The target was a PaaI family thioesterase from Alphaproteobacteria.

Target sequence: MSAPGEGQTGLEILTEWKASGKAPGFAGLLGFSVADFGPGYAHLDCPIRPEHANLMKGVHGGVMAGLMDAVTGCALLTLLGSNERFATTDLQVRYLKGAPSDAKRLRAEADIVHRGRTLCVAETRVCSPDGTVHARGSASMMIRPVKRASEDG

Starting minibinder sequence: SEEDRKEDLQGQIGQTWVDMRDAARRDPKVKAQMMEKLHDLLLLARAGASLADAEKALDDIVKALGSDSSPEAKEFVALAKRLVELYKQFKQ

The two are predicted to dock like this:
């Protein structure tokens, strides 16, 4: 998930995304939309398209991983000011149950479980509308404050 | 340093938000009302709201939950007070 735009907080970015339906960057490429968010959590939806299919006519695991990566970043964005950026340092995914390629939609949910000075950790999962959990995971992210540059560095 | 102090306070603020979310979730009676008030407070803080606005939001939380004896409601109110104190320190 990319950093907030110039002068925007993470909450402002998510609010605009939800209202407009225009997902930024990679989330737009995969067709993610914001379902809900609040303090330290976010939910994203991914309507399933034929382009999401793997060779076995199921939803590609990479779609679920991409959704989990995006939703954990969104959950952290709810806690970031306009002067903060972050980078994901690891994403761990455990696939539990496949989703059929004719699934209508998947939902990813993430909760921030630790918001340290620089290290942040989220838990996440991908579910279908009937409550089936298809994948679980976690992400570690590092906050990178925006600071004034010195001459040397 | 001042940068280190502010970064540390931002972490404590963020974790306090997380703890408030968790407390609200543990009591279904409190959950929807408190998550909405917490979301409102977060939006005020992000919009550059004054400390007076933050204290008013805290008053609203205390009025809504101050007589509720449940451990989750007491924890939520205590965390909201801590959040306002952390914001005061951050704005110094």
């Amino acid at each position: 998930m990319s950093a907030p735009g110039e002068g925007q907080t993470g909450l402002e970015i998510l609010t605009e995304w939800k209202a407009s339906g225009k997902a930024p960057g990679f989330a737009g490429l995969l067709g993610f939309s914001v379902a809900d968010f609040g303090p330290g959590y976010a939910h994203l939806d991914c309507p399933i398209r034929p382009e999401h299919a793997n060779l076995m006519k199921g939803v590609h695991g990479g779609v679920m991983a991409g959704l989990m990566d995006a939703v954990t970043g969104c959950a952290l964005l709810t806690l970031l000011g306009s002067n903060e950026r972050f980078a994901t340092t690891d994403l761990q995914v455990r696939y539990l149950k496949g989703a059929p390629s004719d699934a209508k939609r998947l939902r990813a949910e993430a909760d921030i479980v630790h918001r340290g000075r620089t290290l942040c950790v989220a838990e996440t999962r991908v579910c279908s509308p009937d409550g089936t959990v298809h994948a679980r995971g976690s992400a570690s992210m590092m906050i990178r404050p925006v600071k004034r540059a010195s001459e040397d560095g | 340093s001042e940068e280190d102090r502010k970064e540390d306070l931002q972490g404590q603020i963020g974790q306090t938000w997380v703890d408030m979310r968790d407390a609200a979730r543990r009591d279904p009676k409190v959950k929807a009302q408190m998550m909405e008030k917490l979301h409102d407070l977060l939006l005020l803080a992000r919009a550059g709201a004054s400390l007076a606005d933050a204290e008013k939001a805290l008053d609203d939380i205390v009025k809504a939950l101050g007589s509720d004896s449940s451990p989750e409601a007491k924890e939520f109110v205590a965390l909201a007070k801590r959040l306002v104190e952390l914001y005061k320190q951050f704005k110094q």

All structures and binding outcomes described here came from computation, and none was measured.

After L38F and L43K, both in the binder's second helix, the first mutant was predicted to bind more tightly than the starting design. L38 had rested against the target's loop residue P39, and the larger phenylalanine also reached the target's G38 and L11. Position 43 made no lasting contact as leucine or lysine. Broader nonpolar packing by the ring was a plausible explanation, although the swaps were not tested separately. Both were carried forward, and this mutant became the baseline, the best design so far.

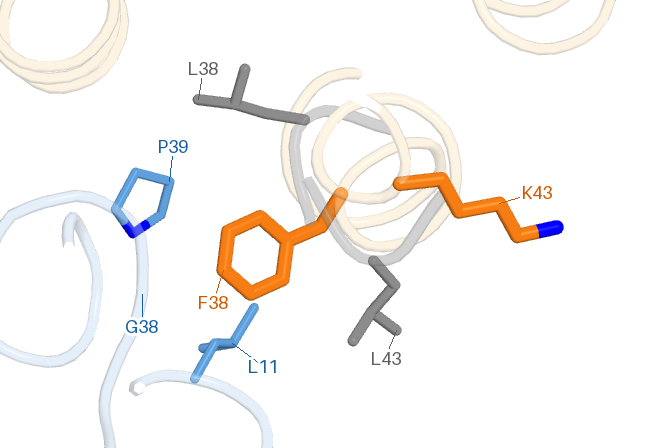
L38F and L43K near target L11, G38 and P39, with the old binder laid onto the new pose, old side chains in gray, new ones in orange and target residues in blue. Throughout, dashed lines are the polar contacts of just the one model drawn; the text counts only contacts that most of the models share.

With V18L, in the first helix, predicted binding weakened sharply. The valine had packed against I112 on a target strand, and leucine touched both I112 and L79. Elsewhere, binder R21 gained contact with target G40 but left D111, binder E7 stopped packing against target R117, and binder Q15 lost its hydrogen bond to the backbone of target R115. The longer side chain probably shifted the helix, at a cost to its neighbours. Valine was retained.

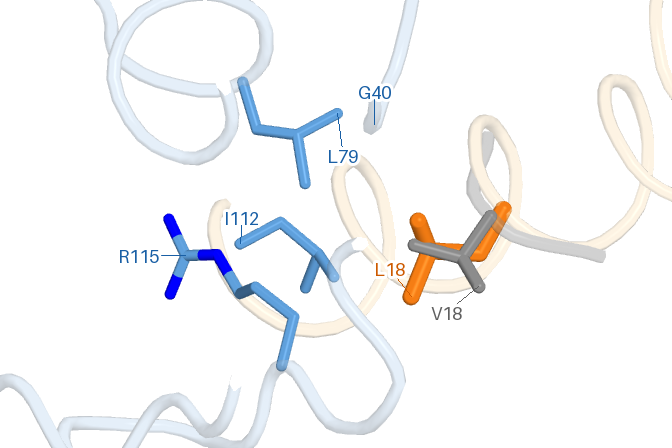
V18L with target G40, L79, I112 and R115.

Set against the baseline, E7V with G14W was far weaker in the prediction, and no reliable bound arrangement emerged. In the first helix, E7 had formed a salt bridge with target R117, while G14 had only grazed target L79 and R115. Valine removed the charge, and tryptophan put a bulky ring where there had been no side chain. Crowding at position 14 was a reasonable suspicion, but could not be separated from the other change. Neither swap was kept.

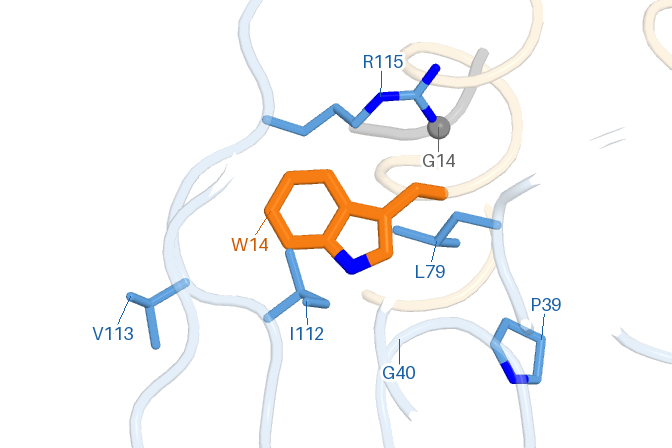
G14W among target P39, G40, L79, I112, V113 and R115.

For L42F, in the second helix, modelled binding held about level. Leucine had packed against target L11, and phenylalanine kept that contact while extending to T78. This helical patch of the target apparently had room for a ring but offered little reward for it. The baseline stayed as it was.

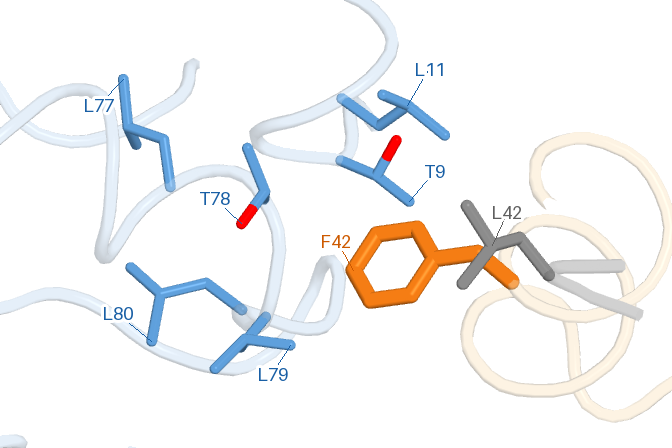
L42F beside target T9, L11 and L77 through L80.

After R21V and F38Q, the binder was expected to bind far more loosely, and it could not be placed on the target with confidence. R21, in the first helix, had hydrogen-bonded to the backbone of target G40 and I112 and lain against Y41 and D111. A valine side chain could offer neither that reach nor those bonds. Glutamine meanwhile put a polar amide where F38 had covered target L11, G38 and P39. Either loss might have been decisive, and both swaps were dropped.

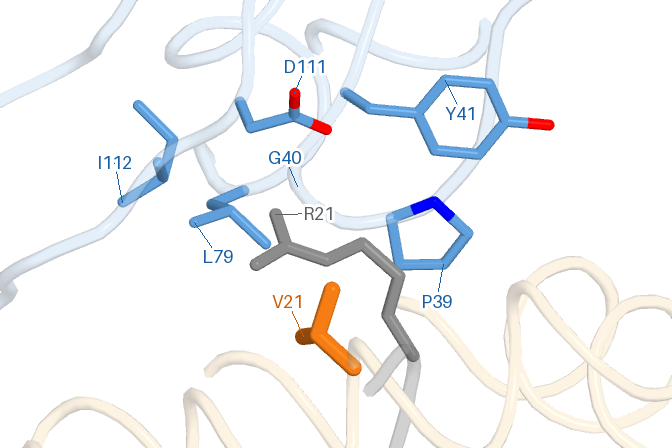
R21V with target P39, G40, Y41, L79, D111 and I112.

With Q10N, G14A and R21H together in the first helix, computed binding fell steeply, leaving the bound geometry uncertain. Q10 had hydrogen-bonded to target N83 and packed against E84, and asparagine shortened its reach. Alanine added a methyl group close to target L79 and R115, while histidine lacked the length and dependable charge of arginine. No one swap could be singled out, and none was retained.

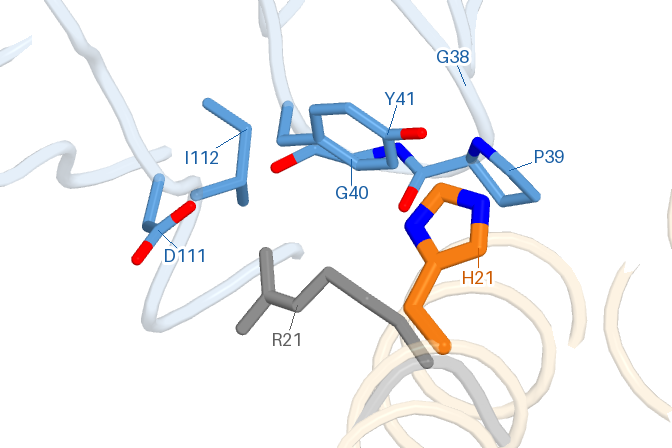
R21H near target G38 through Y41, D111 and I112, with the mutant laid onto the earlier design's pose.

Compared with the baseline, the combination of E7A, L42A and R46L was predicted to be stronger. A7 still touched target R117, though without the salt bridge. In the second helix, A42 met target P39 instead of L11, and L46 packed against target E12, with which arginine had formed a salt bridge. Binder M34 lost contact with P39, and F38 withdrew from L11 and G38.

The contacts did not readily explain the gain, though the second helix may have settled more comfortably with smaller side chains. Evidently the salt bridges at positions 7 and 46 were dispensable in this combination. All three swaps entered the baseline.

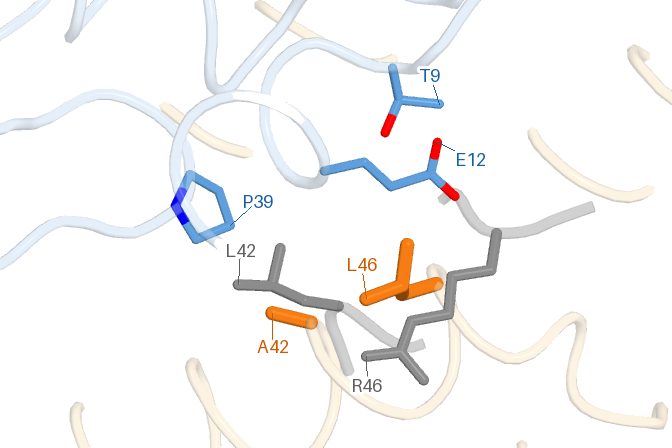
R46L and L42A near target T9, E12 and P39, with the old binder laid onto the new pose.

In the case of H39S, in the second helix, predicted binding was essentially unchanged. The histidine had packed against target Y41 and hydrogen-bonded to it, whereas the short serine made no persistent contact. Those interactions seemed to be worth little, as often happens when water can serve as an alternative partner. Histidine remained in the baseline.

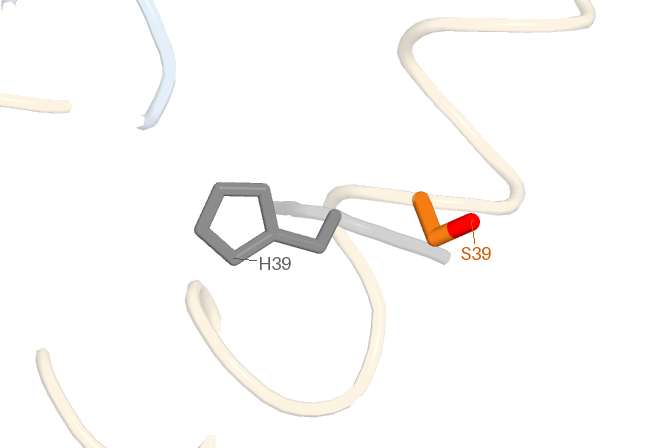
H39S, with no target residue near enough to be drawn.

After R21Q and H39F, the modelled binder held the target much more loosely. Glutamine still touched target Y41 and found a hydrogen bond to the backbone of P39, but arginine's bonds to G40 and I112 were gone, as was the salt bridge it made with D111 in this baseline. F39 exchanged target Y41 for L11 and F37, and binder A42 left target P39. Since histidine had been replaceable by serine, losing arginine was the likelier cause, though a penalty from the new ring was not excluded. The pair was discarded.

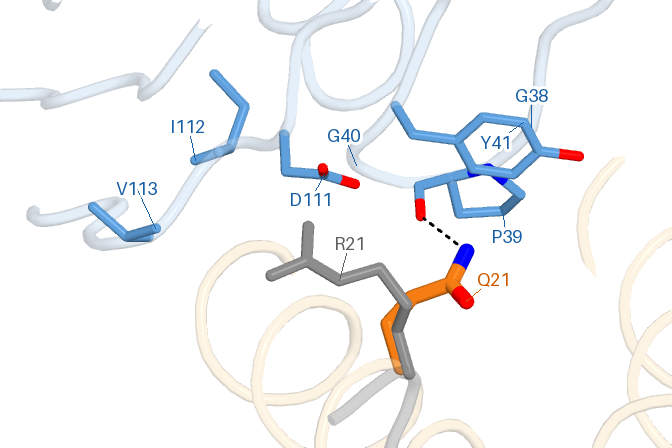
R21Q with target G38 through Y41 and D111 through V113.

With W17M, in the first helix, predicted binding improved. Methionine packed against the same target residues as tryptophan had, P39 and L79. Binder L46 gained contact with L79, while binder V18 lost one with target V113. A slimmer, flexible side chain may have fitted this nonpolar surface better and let the second helix close in on L79. The swap was adopted into the baseline.

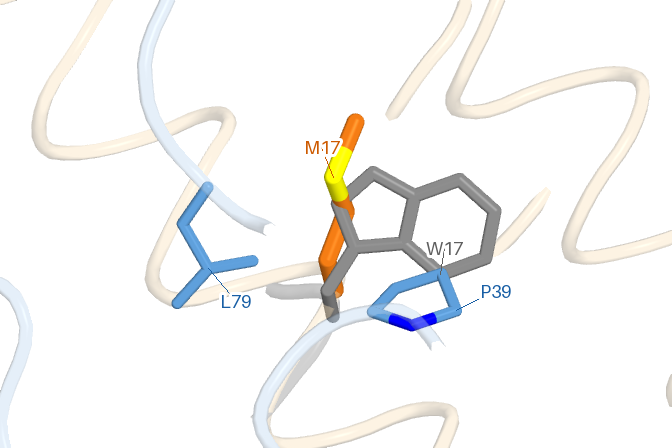
W17M with target P39 and L79.

Relative to that baseline, G14N was computed to be far weaker. Where glycine had scarcely met the target, asparagine packed against L79 and R115 and hydrogen-bonded to both, reaching L79 through its backbone. However, binder Q10 lost its hold on target N83 and E84. The new side chain probably acted as a wedge where the first helix needed to lie close, a reading consistent with the earlier mutants carrying tryptophan or alanine there. Glycine stayed.

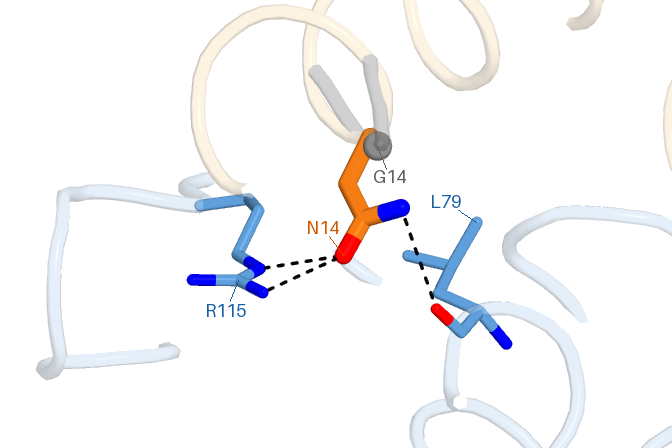
G14N with target L79 and R115.

When M17V and R21N were combined, expected binding worsened greatly. Valine preserved the contacts with target P39 and L79. Asparagine hydrogen-bonded to the backbone of P39, but gave up arginine's interactions with G40, Y41, D111 and I112. Binder V18 and H39 picked up target V113 and Y41 respectively, while binder F38 lost target P39 and binder L46 lost L11. The short amide at position 21 was the more obvious suspect, although valine may have contributed. Neither swap was carried forward.

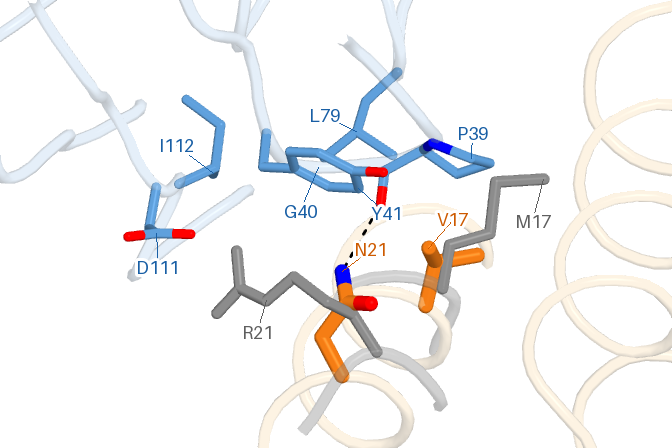
R21N and M17V with target P39, G40, Y41, L79, D111 and I112.

After F38W and A47L, both in the second helix, the binder was predicted to bind more loosely. Tryptophan spread from target P39 onto L11 and G38, and binder M34 regained P39. Yet binder A42 lost P39, and R21 stopped packing against target Y41. A47 had brushed target T9 and E12, whereas leucine found no stable partner. The larger ring may have displaced neighbouring contacts, but its effect was not isolated. The baseline was unchanged.

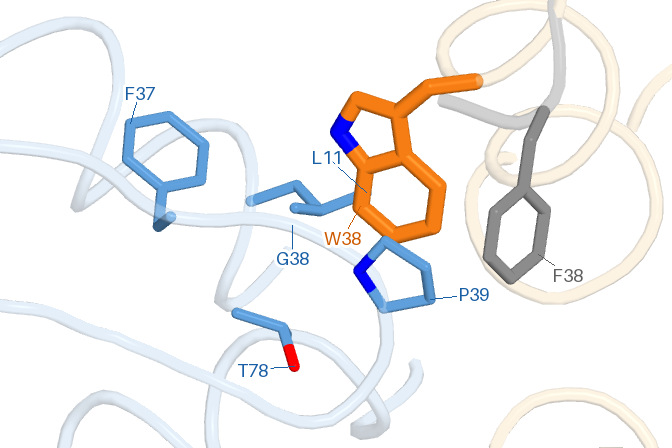
F38W with target L11, F37, G38, P39 and T78.

With Q15N, F38Y and A47G, modelled binding weakened. In the first helix, N15 kept the hydrogen bond to the backbone of target R115 and also packed against that residue. Y38 stayed on target P39 and added a bond to its backbone, while G47 only skimmed T9. These contacts did not account for the decline. Asparagine and glycine both favor helices less than the residues they replaced, which may have mattered. All three swaps were set aside.

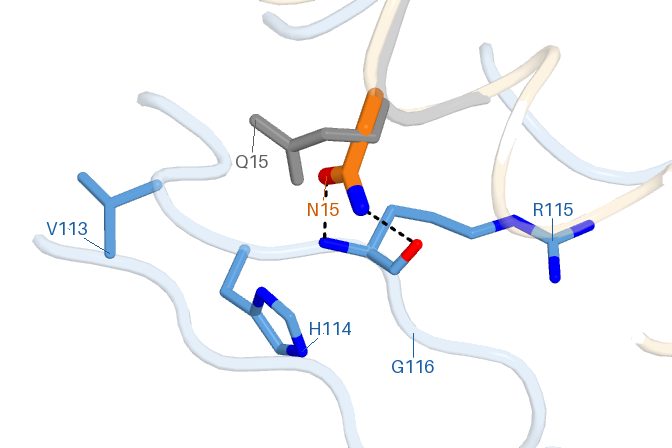
Q15N alongside target V113, H114, R115 and G116.

Against the baseline, D4L, Q15M and F38E together were far weaker by prediction, yielding no trustworthy model of the complex. Near the start of the first helix, leucine removed D4's salt bridge with target R117. Methionine could not reproduce Q15's hydrogen bond to the backbone of R115, and glutamate replaced the ring against target P39 with a charge. Each was a plausible mismatch, but their shares were unknown. None was kept.

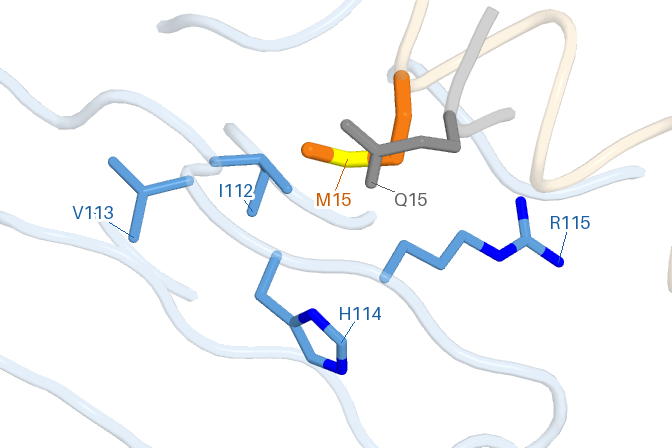
Q15M alongside target I112, V113, H114 and R115.

For L46N, in the second helix, computed binding worsened. Leucine had by then come to pack against target L11 and L79, whereas asparagine touched only the loop residue T9. The small polar amide was presumably a poor partner for the target's leucines. L46 was retained.

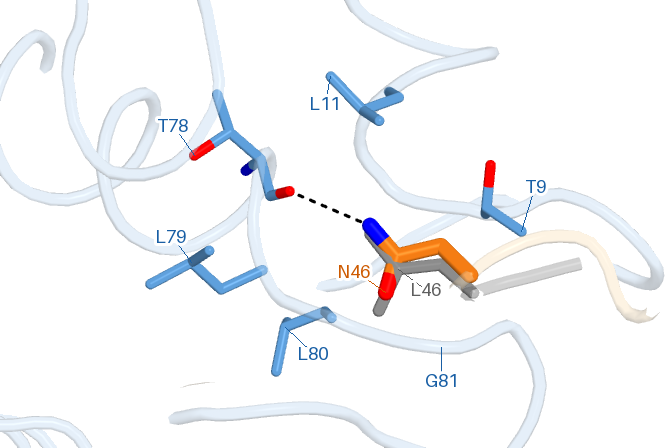
L46N near target T9, L11 and T78 through G81.

After R21Q and L46F, predicted binding was much looser. Q21 retained only its packing against target Y41, with no bonds to the backbone of G40 or I112. F46 left target L11 and lay across T9, L79, L80 and G81, and binder V18 gained target V113. Glutamine at position 21 had now accompanied a large loss with different partner swaps, which pointed toward the missing arginine and left the merit of F46 unresolved. Both swaps were dropped.

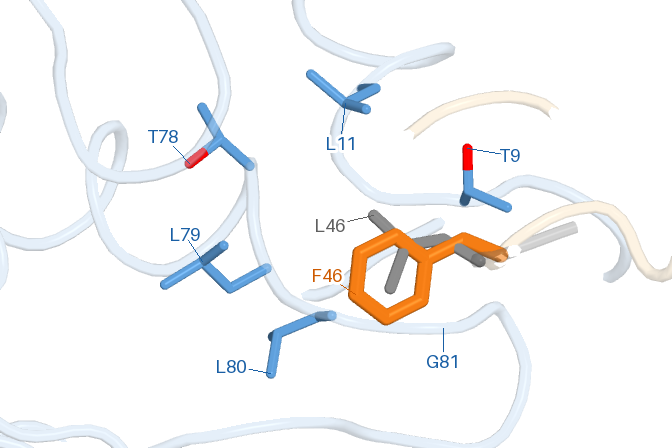
L46F near target T9, L11 and T78 through G81.

With V18M and R21K, expected binding weakened severely, and no dependable bound position was found. Lysine kept the positive charge, but lacked the flat guanidinium group that can donate hydrogen bonds in several directions, here to target G40 and I112. Methionine lengthened the side chain facing I112, where leucine had already been unfavorable, so the loss could not be assigned to lysine alone. The baseline stood.

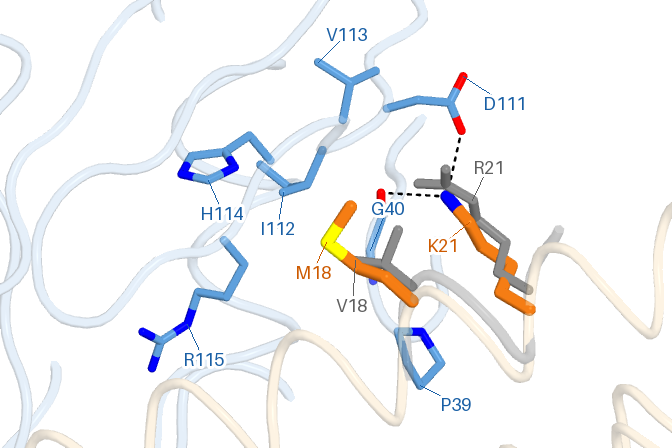
R21K and V18M with target P39, G40 and D111 through R115.

The best design overall was therefore the baseline established by W17M, which also carried E7A, L38F, L42A, L43K and R46L. It was predicted to bind far better than the starting design, with a confidently modelled interface.

Final sequence: SEEDRKADLQGQIGQTMVDMRDAARRDPKVKAQMMEKFHDLAKLALAGASLADAEKALDDIVKALGSDSSPEAKEFVALAKRLVELYKQFKQ

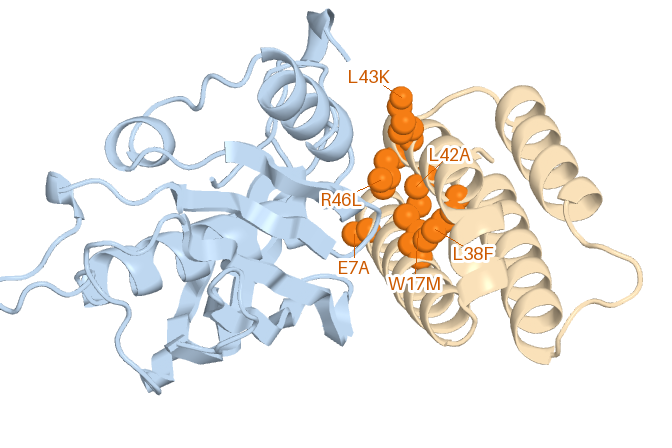
The whole final complex, with the target in pale blue, the binder in pale orange and side chains that differ from the start as orange spheres.

The predictions favored a first helix lying close against the target, with arginine at position 21 bonding to the backbone of target G40 and I112 beside Y41 and D111. Every mutant lacking that arginine fared far worse, although each carried other swaps too. Glycine was preferred at binder position 14, and compact valine at 18 against target I112. The best design also retained polar links from binder D4 to target R117, Q10 to N83, Q15 to the R115 backbone and R25 to D111, none tested on its own.

On the nonpolar patch formed by target L11, P39 and L79, the predictions favored hydrophobic side chains of moderate size: methionine at binder position 17, leucine at 46 and, with less direct evidence, phenylalanine at 38. Alanine sufficed at 7 and 42, K43 ended up against target L11, and position 39 tolerated serine. The changes to avoid were added bulk at 14 or 18, a short polar residue at 46, and probably any replacement of R21 or a polar or oversized residue at 38. Extra contacts were no guarantee of better predicted binding, especially when existing ones were lost in exchange.